Target, the bacterial SsrA-binding protein: MYTNRRAHYEYELLERFEAGIQLTGSEVKSVRAGGVDFRDAFARVTNGNVDLEGLYIPEYKDATYNNHAPRRTRRLLLHRQEIEKLRRALTQKGLSLIPTRLYQKGRHFKVEVAVARGKKLHDKRRAEQDREARREMRDA

Starting design, an 85-residue minibinder: SDEEIIDFLENEDDDEAIVKLAQYMIDNIDKYSKRVKAVGGRALKKLGKKSEEKAELFYEFVNHMDDNSDEAEDLFYEFQRELNQ

Predicted starting complex, target first:
Amino acid sequence: MYTNRRAHYEYELLERFEAGIQLTGSEVKSVRAGGVDFRDAFARVTNGNVDLEGLYIPEYKDATYNNHAPRRTRRLLLHRQEIEKLRRALTQKGLSLIPTRLYQKGRHFKVEVAVARGKKLHDKRRAEQDREARREMRDA
Amino acid sequence: SDEEIIDFLENEDDDEAIVKLAQYMIDNIDKYSKRVKAVGGRALKKLGKKSEEKAELFYEFVNHMDDNSDEAEDLFYEFQRELNQ
Repeated sequence: MYTNRRAHYEYELLERFEAGIQLTGSEVKSVRAGGVDFRDAFARVTNGNVDLEGLYIPEYKDATYNNHAPRRTRRLLLHRQEIEKLRRALTQKGLSLIPTRLYQKGRHFKVEVAVARGKKLHDKRRAEQDREARREMRDA
Repeated sequence: SDEEIIDFLENEDDDEAIVKLAQYMIDNIDKYSKRVKAVGGRALKKLGKKSEEKAELFYEFVNHMDDNSDEAEDLFYEFQRELNQ
């Protein structure tokens, strides 16, 4: 399981949605080997569909051909009511849709996406301080 | 009737006629039974392999199968596997 830990620092995370995601065979092998990077990833609603853009899944070393493009756009599966809800929410200024987790559920991979509002620099600094305080308490 | 729609979706050779019916079904999705929608999704999965435009219609249709999440999931993941073959 992968978690987008930077999302909690950079955004106020609002409503979350579980979506299906199609991965190629080389992507599945690569996800199990590690190295998924959420840094530049975001989702977008387009013409009644949702696409995950910029998610980095490294090429799988042992795949000499039929490897995937690491940042290819990936179609997500959501219910139409969820897609319409996202479409409406994302008309508001300052809201984005970002991936927060990638995991396997049964035979299928899922991605959690969240409606997110960017944090001001001051708010990010406070979150960092709180996290450091918790770490110091745990280590003490 | 459900049987007439199912027969059309399963047996029609004119891809554009299937596309037109599917588009109408999307706009009127709550009129159709779970069974009719599943047949529609399977028909569009076949067509979706033929062009990007038809693939987009397949995804849109599957998103409208709210009353049968298991079938919608099966179609979604089956389609990706078939494209990767």

The site spans target strands carrying G20, I21, N49, R75 to L77 and H108 to K110, along with nearby loops and the helical residues R80 and I83. The binder meets it mainly through helices 4 and 5. All structures and outcomes here are computed, and none has been measured in an experiment. Each variant is made from and compared with the template, the best design so far.

True or false: relative to the starting template, Q80R is predicted to favor binding.

Prediction: False; it strongly disfavors binding. Binder Q80, in helix 5, rests against target Q22. With arginine there, the complex cannot be placed reliably. The longer, charged side chain may fit poorly, but there are no dependable contacts to confirm this.

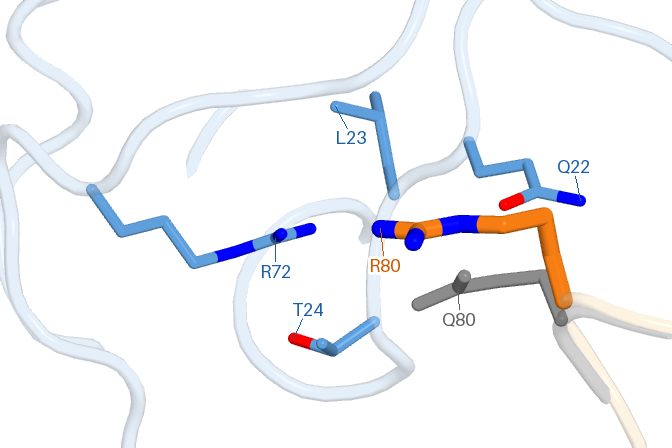
Q80R laid onto the earlier pose, with the old side chain gray, the new one orange, and target Q22, L23, T24 and R72 blue. The close-ups each come from a single predicted structure, whose polar contacts are dashed; the text goes by what most predictions agree on, which may be fewer bonds.

If N63D were made, would you expect a stronger or weaker binder?

Prediction: Much weaker. Binder N63, in helix 4, hydrogen bonds to target N49 and the G48 backbone, makes a backbone-to-backbone bond with target R80, and lies against target I83. The variant has no trustworthy pose. Aspartate adds a charge and lacks asparagine's hydrogen-bond donor, which this spot probably needs.

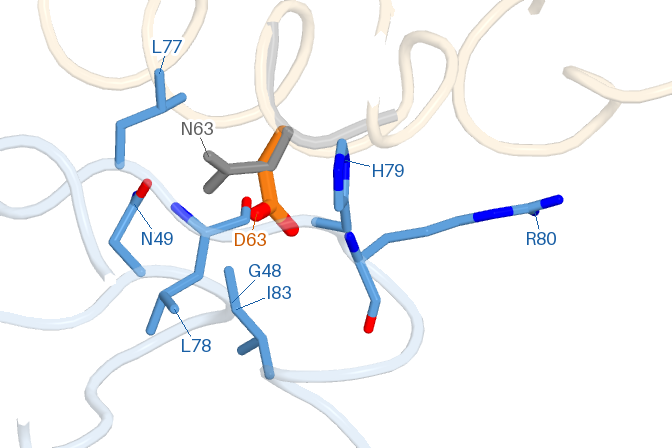
N63D laid onto the earlier pose, near target G48, N49, R80 and I83.

Is predicted binding better after D66Y, or not?

Prediction: Better, yes, by a wide margin. Binder D66, in helix 4, holds target R80 through a salt bridge and a bond to its backbone. Tyrosine instead lies along target L77, L78 and H79, with a backbone hydrogen bond to H79, while binder D67 takes over the contacts with target R80. The ring appears to add packing without sacrificing the charge pair. D66Y joins the template.

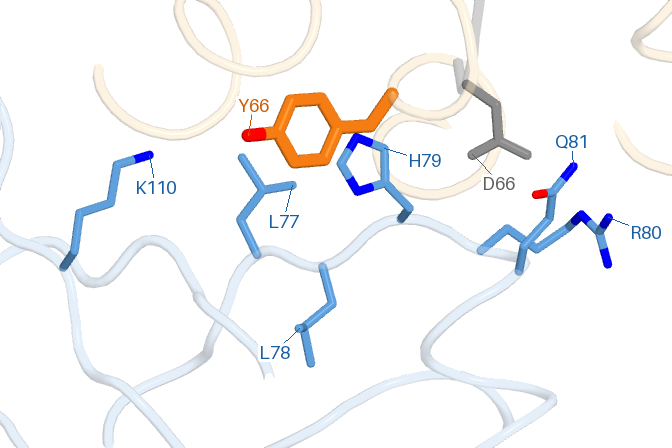
D66Y with target L77, L78, H79 and R80.

True or false: V62L is expected to favor binding.

Prediction: True. Valine and leucine at this helix 4 position both only graze target L77. Elsewhere, binder E60 gains a backbone hydrogen bond to target N49 as binder E56 loses a bond to it. These shifts do not clearly explain the gain. V62L is carried forward.

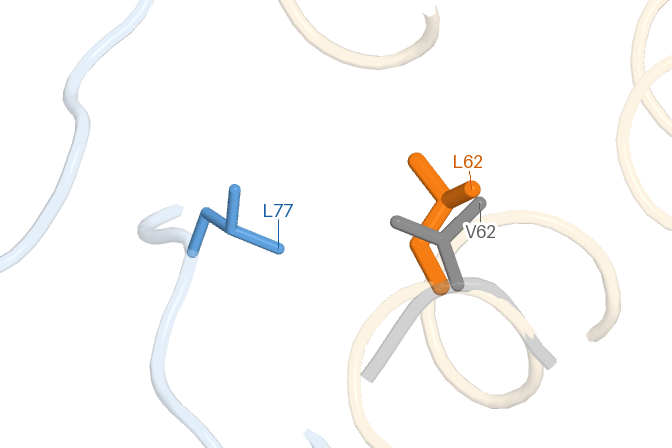
V62L beside target L77.

With Y59W, would you call the modelled binder stronger or weaker?

Prediction: Much weaker. Binder Y59, in helix 4, touches target Q22 and R75 and hydrogen bonds to Q22. Tryptophan keeps only the R75 contact, and its larger ring may be too bulky here.

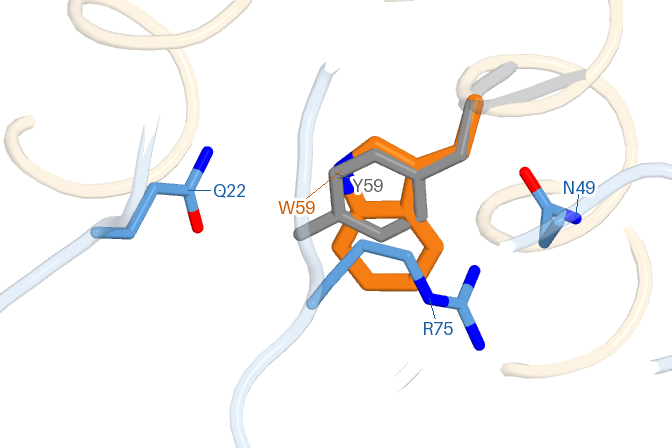
Y59W with target Q22, N49 and R75.

Is computed binding better after H64Y and Y66D together, or not?

Prediction: Not; it is far worse. At binder position 64, in helix 4, either ring leans on target R80. Aspartate at 66 regains its salt bridge to R80 but gives up the packing along target L77 to H79. Binder D67 loses part of its hold on target R80, and binder E60 loses its bond to target N49. Undoing D66Y is the likely cause, though H64Y is not tested alone.

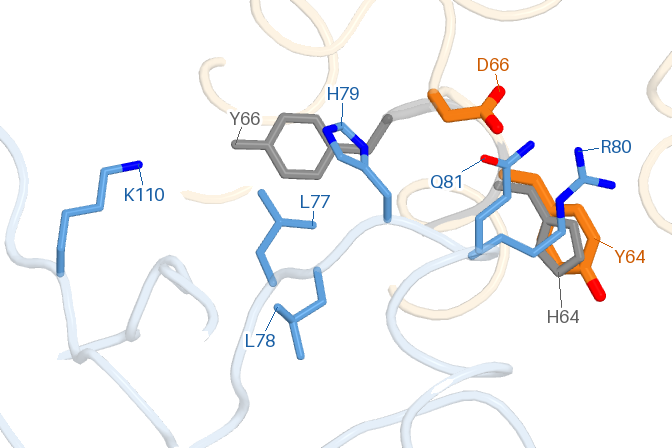
Y66D and H64Y with target L77, L78, H79 and R80.

True or false: relative to the template, Y59S with N84D is predicted to favor binding.

Prediction: True. Serine at 59 lets go of target Q22 but stays against target R75 and adds a hydrogen bond to it. In helix 5, binder N84 hardly reaches target T24 and G25, whereas aspartate sits against T24 and bonds to the G25 backbone. Binder E60 and Q80 also gain contact with target G48 and T24, respectively. Neither mutation can claim the credit alone, and both enter the template.

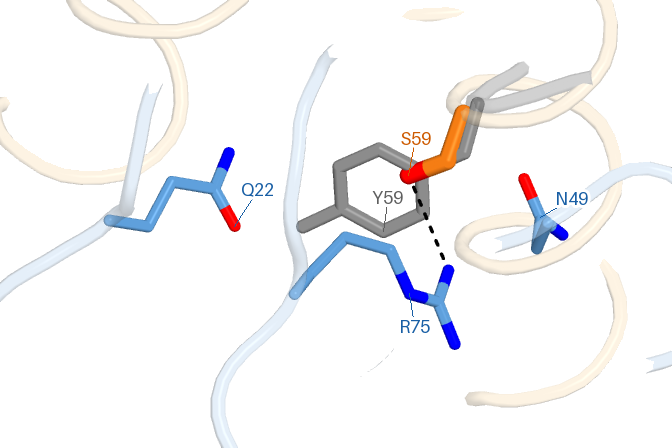
Y59S with target Q22, N49 and R75.

If F79R were made, would you predict a stronger or weaker binder?

Prediction: Weaker. Both side chains at this helix 5 position just brush target Q22. Binder Q80 trades its contact with target T24 for a bond to the target L23 backbone. The contacts offer no clear cause; phenylalanine may help support the binder's own fold.

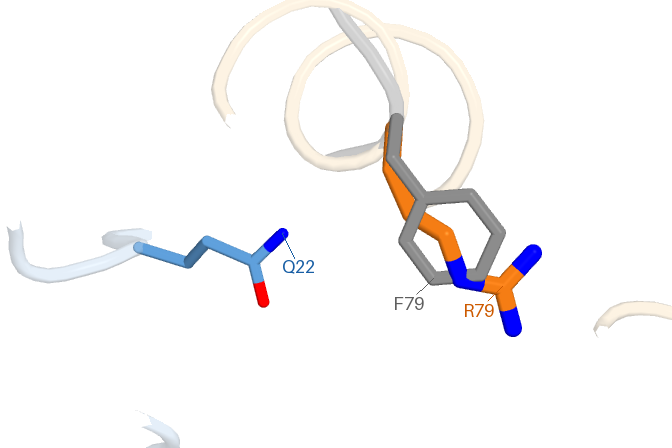
F79R beside target Q22.

Is modelled binding better after L62S and Q80L, or not?

Prediction: Not; it is much worse. Binder L62 skims target L77, while binder Q80 lies along target Q22, L23 and T24. The variant cannot be positioned with confidence. Losing a nonpolar side chain at 62, a polar amide at 80, or both could be responsible.

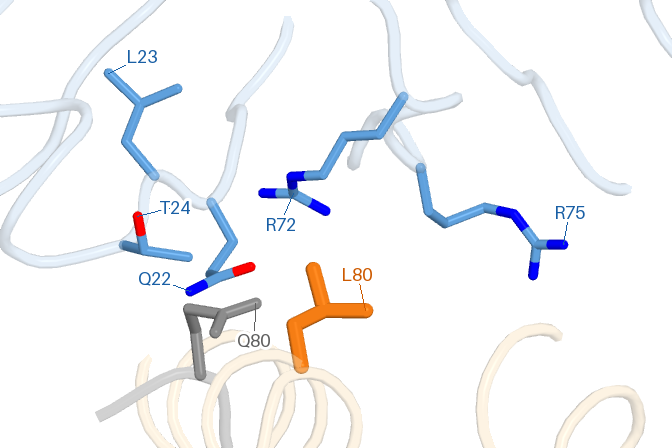
Q80L with target Q22, L23, T24, R72 and R75.

True or false: A55E is computed to favor binding.

Prediction: False; binding is about the same. Alanine and glutamate at this helix 4 position each make only marginal contact with target R75, and the new charge forms no salt bridge. The template keeps A55.

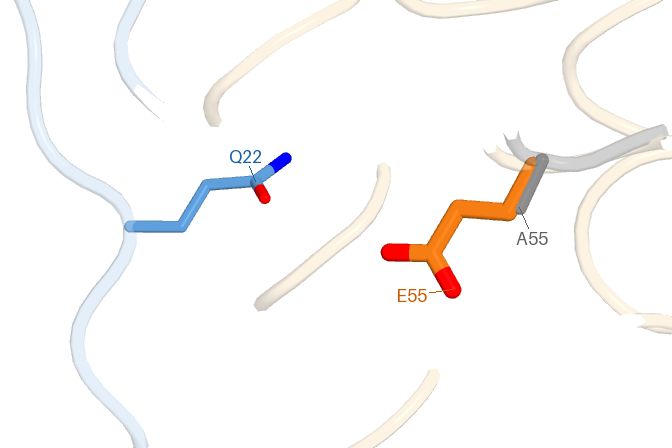
A55E with target Q22.

Would H64Q with Y77G give a stronger or weaker predicted binder?

Prediction: Far weaker. Glutamine at 64 preserves the contact with target R80. Binder Y77, in helix 5, bonds to the backbones of target I21 and F109 and rests against target H108; glycine does none of this and only grazes target Q22. Binder N63 loses its bonds to target G48 and R80, and binder E60 leaves G48. New contacts from binder D67 to target H79 and binder D74 to target R107 do not compensate. The missing tyrosine is the likelier cause, though the pair leaves that open.

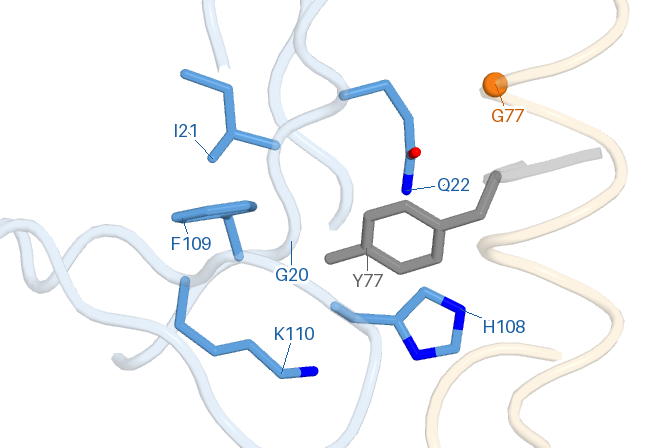
Y77G with target I21, Q22, H108 and F109.

Is predicted binding better after D30R, or not?

Prediction: Not; it is far worse. Binder D30, in helix 2, forms a salt bridge with target R80 in the starting design but scarcely touches it in this template. The variant yields no reliable pose. Repulsion between the new arginine and target R80 is a plausible reason.

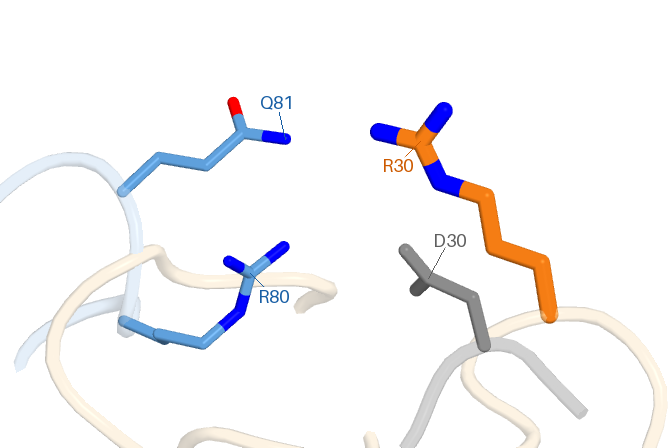
D30R laid onto the earlier pose, near target R80 and Q81.

True or false: N63L is expected to favor binding to the target.

Prediction: False; it heavily disfavors binding. Binder N63 has its original contacts here, plus a bond to the target L78 backbone. Leucine is similar in size, but its side chain cannot hydrogen bond, and the complex becomes uncertain. Together with N63D, this suggests that the amide itself matters.

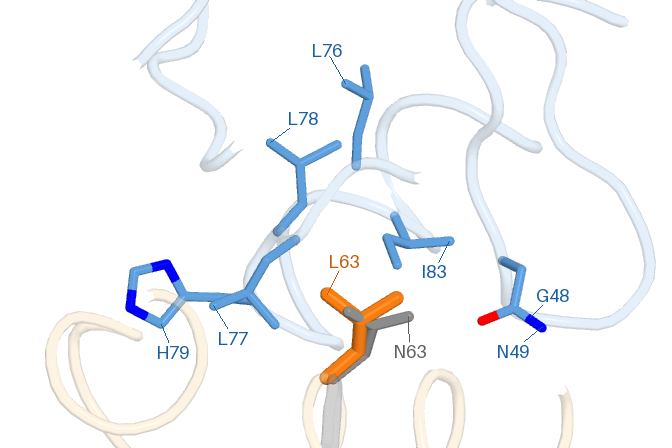
N63L laid onto the earlier pose, near target G48, N49, L78 and I83.

If Y77L were made, would you expect a stronger or weaker binder?

Prediction: Much weaker, with no dependable pose. Leucine has neither the ring that meets target H108 nor a hydroxyl to reach the backbones of target I21 and F109. This single mutation suggests that nonpolar bulk alone cannot replace the tyrosine.

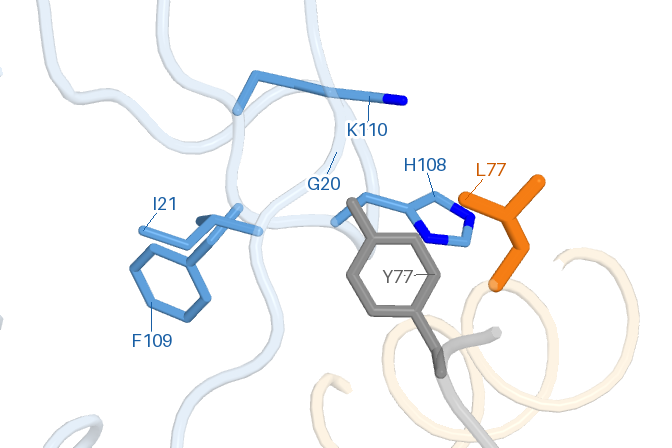
Y77L laid onto the earlier pose, near target I21, H108 and F109.

Is computed binding better after E60Q, or not?

Prediction: Not better; essentially unchanged. At this helix 4 position, glutamine keeps the backbone hydrogen bond to target N49 and swaps contact with target G48 for a bond to the target N47 backbone. The charge seems dispensable, and the template retains E60.

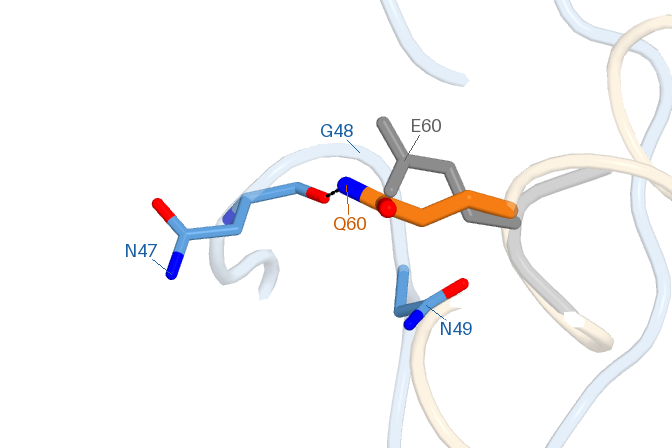
E60Q with target N47, G48 and N49.

True or false: Y66Q with A72R is predicted to favor binding.

Prediction: False; the pair strongly disfavors binding. Glutamine at 66 touches target H79 but no longer L77 or L78. Binder A72, in helix 5, hardly meets target L77, whereas arginine lies against target L77 and H79 and bonds to H79 and the L78 backbone. Binder L62 and D74 gain contacts too, but binder E60 leaves target G48, and binder N63 and D67 lose bonds to the target L78 and R80 backbones. The lost ring, the intruding arginine or both may be to blame.

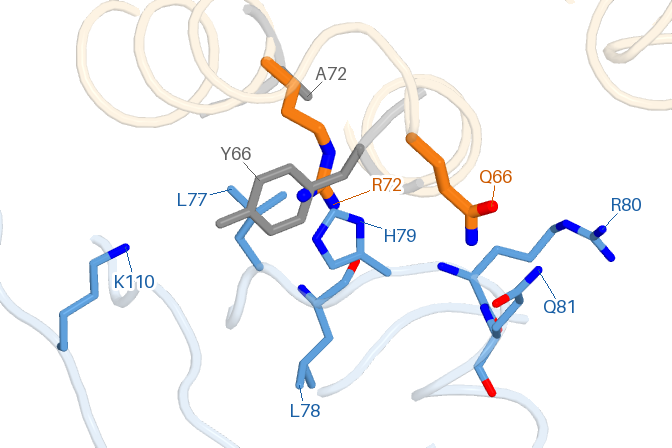
Y66Q and A72R with target L77, L78, H79 and R80.

With A72W, would you call the modelled binder stronger or weaker?

Prediction: Far weaker. Alanine lightly touches target L77, and with tryptophan no convincing pose emerges. Both large replacements at 72 appear in poor variants, so space here is probably limited.

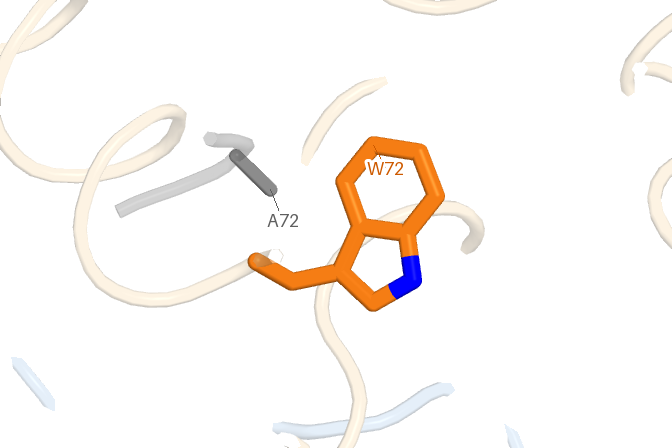
A72W laid onto the earlier pose.

Is predicted binding better after D84L, or not?

Prediction: Not; it is much worse. Leucine stays against target T24 and reaches target R72, but the bond to the target G25 backbone disappears, and binder Q80 loses contact with T24. A hydrogen-bond acceptor seems to suit this edge better than a nonpolar group.

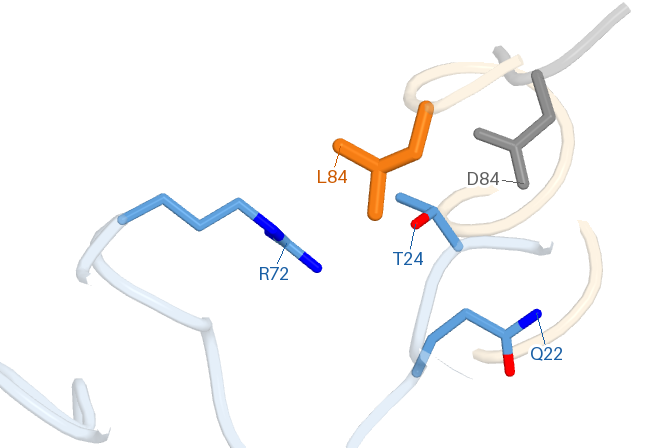
D84L, with the old binder laid onto the new pose, near target Q22, T24 and R72.

The best design carries Y59S, V62L, D66Y and N84D, and is predicted to bind far better than the start: SDEEIIDFLENEDDDEAIVKLAQYMIDNIDKYSKRVKAVGGRALKKLGKKSEEKAELFSEFLNHMYDNSDEAEDLFYEFQRELDQ

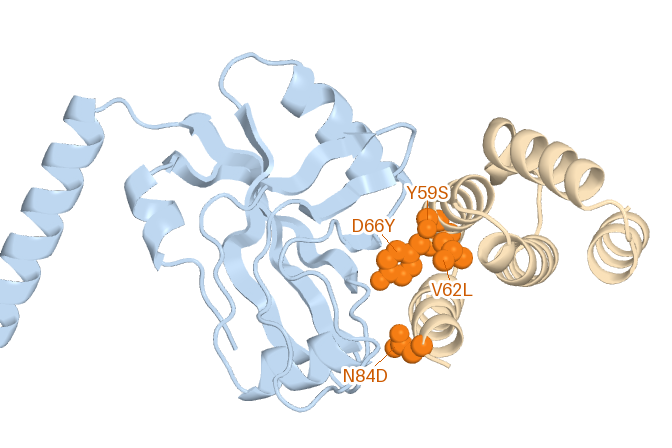
The whole final complex, with the target pale blue, the binder pale orange and the side chains that differ from the start as orange spheres.

The predictions favor a binder that combines aromatic packing with hydrogen bonds to the target's backbone. On helix 4, they favor asparagine at 63 for the target G48, N49 and L78 region, tyrosine at 66 along target L77 to H79, and aspartate at 67 against target R80. Leucine does better than valine at 62, for unclear reasons. On helix 5, they favor tyrosine at 77 to reach target I21 and F109, and glutamine at 80 along target Q22 to T24. Serine at 59, beside target R75, and aspartate at 84, beside target G25, are favored as a pair. Binder F76 covers the target strands, and binder E56 and E73 pair with target R75 and K110, though no variant tests these positions.

The predictions argue against arginine at binder positions 30, 79 and 80, tryptophan at 59, and large side chains at 72. They also disfavor aspartate at 63, and leucine in place of the hydrogen-bonding residues at 63, 77 and 84.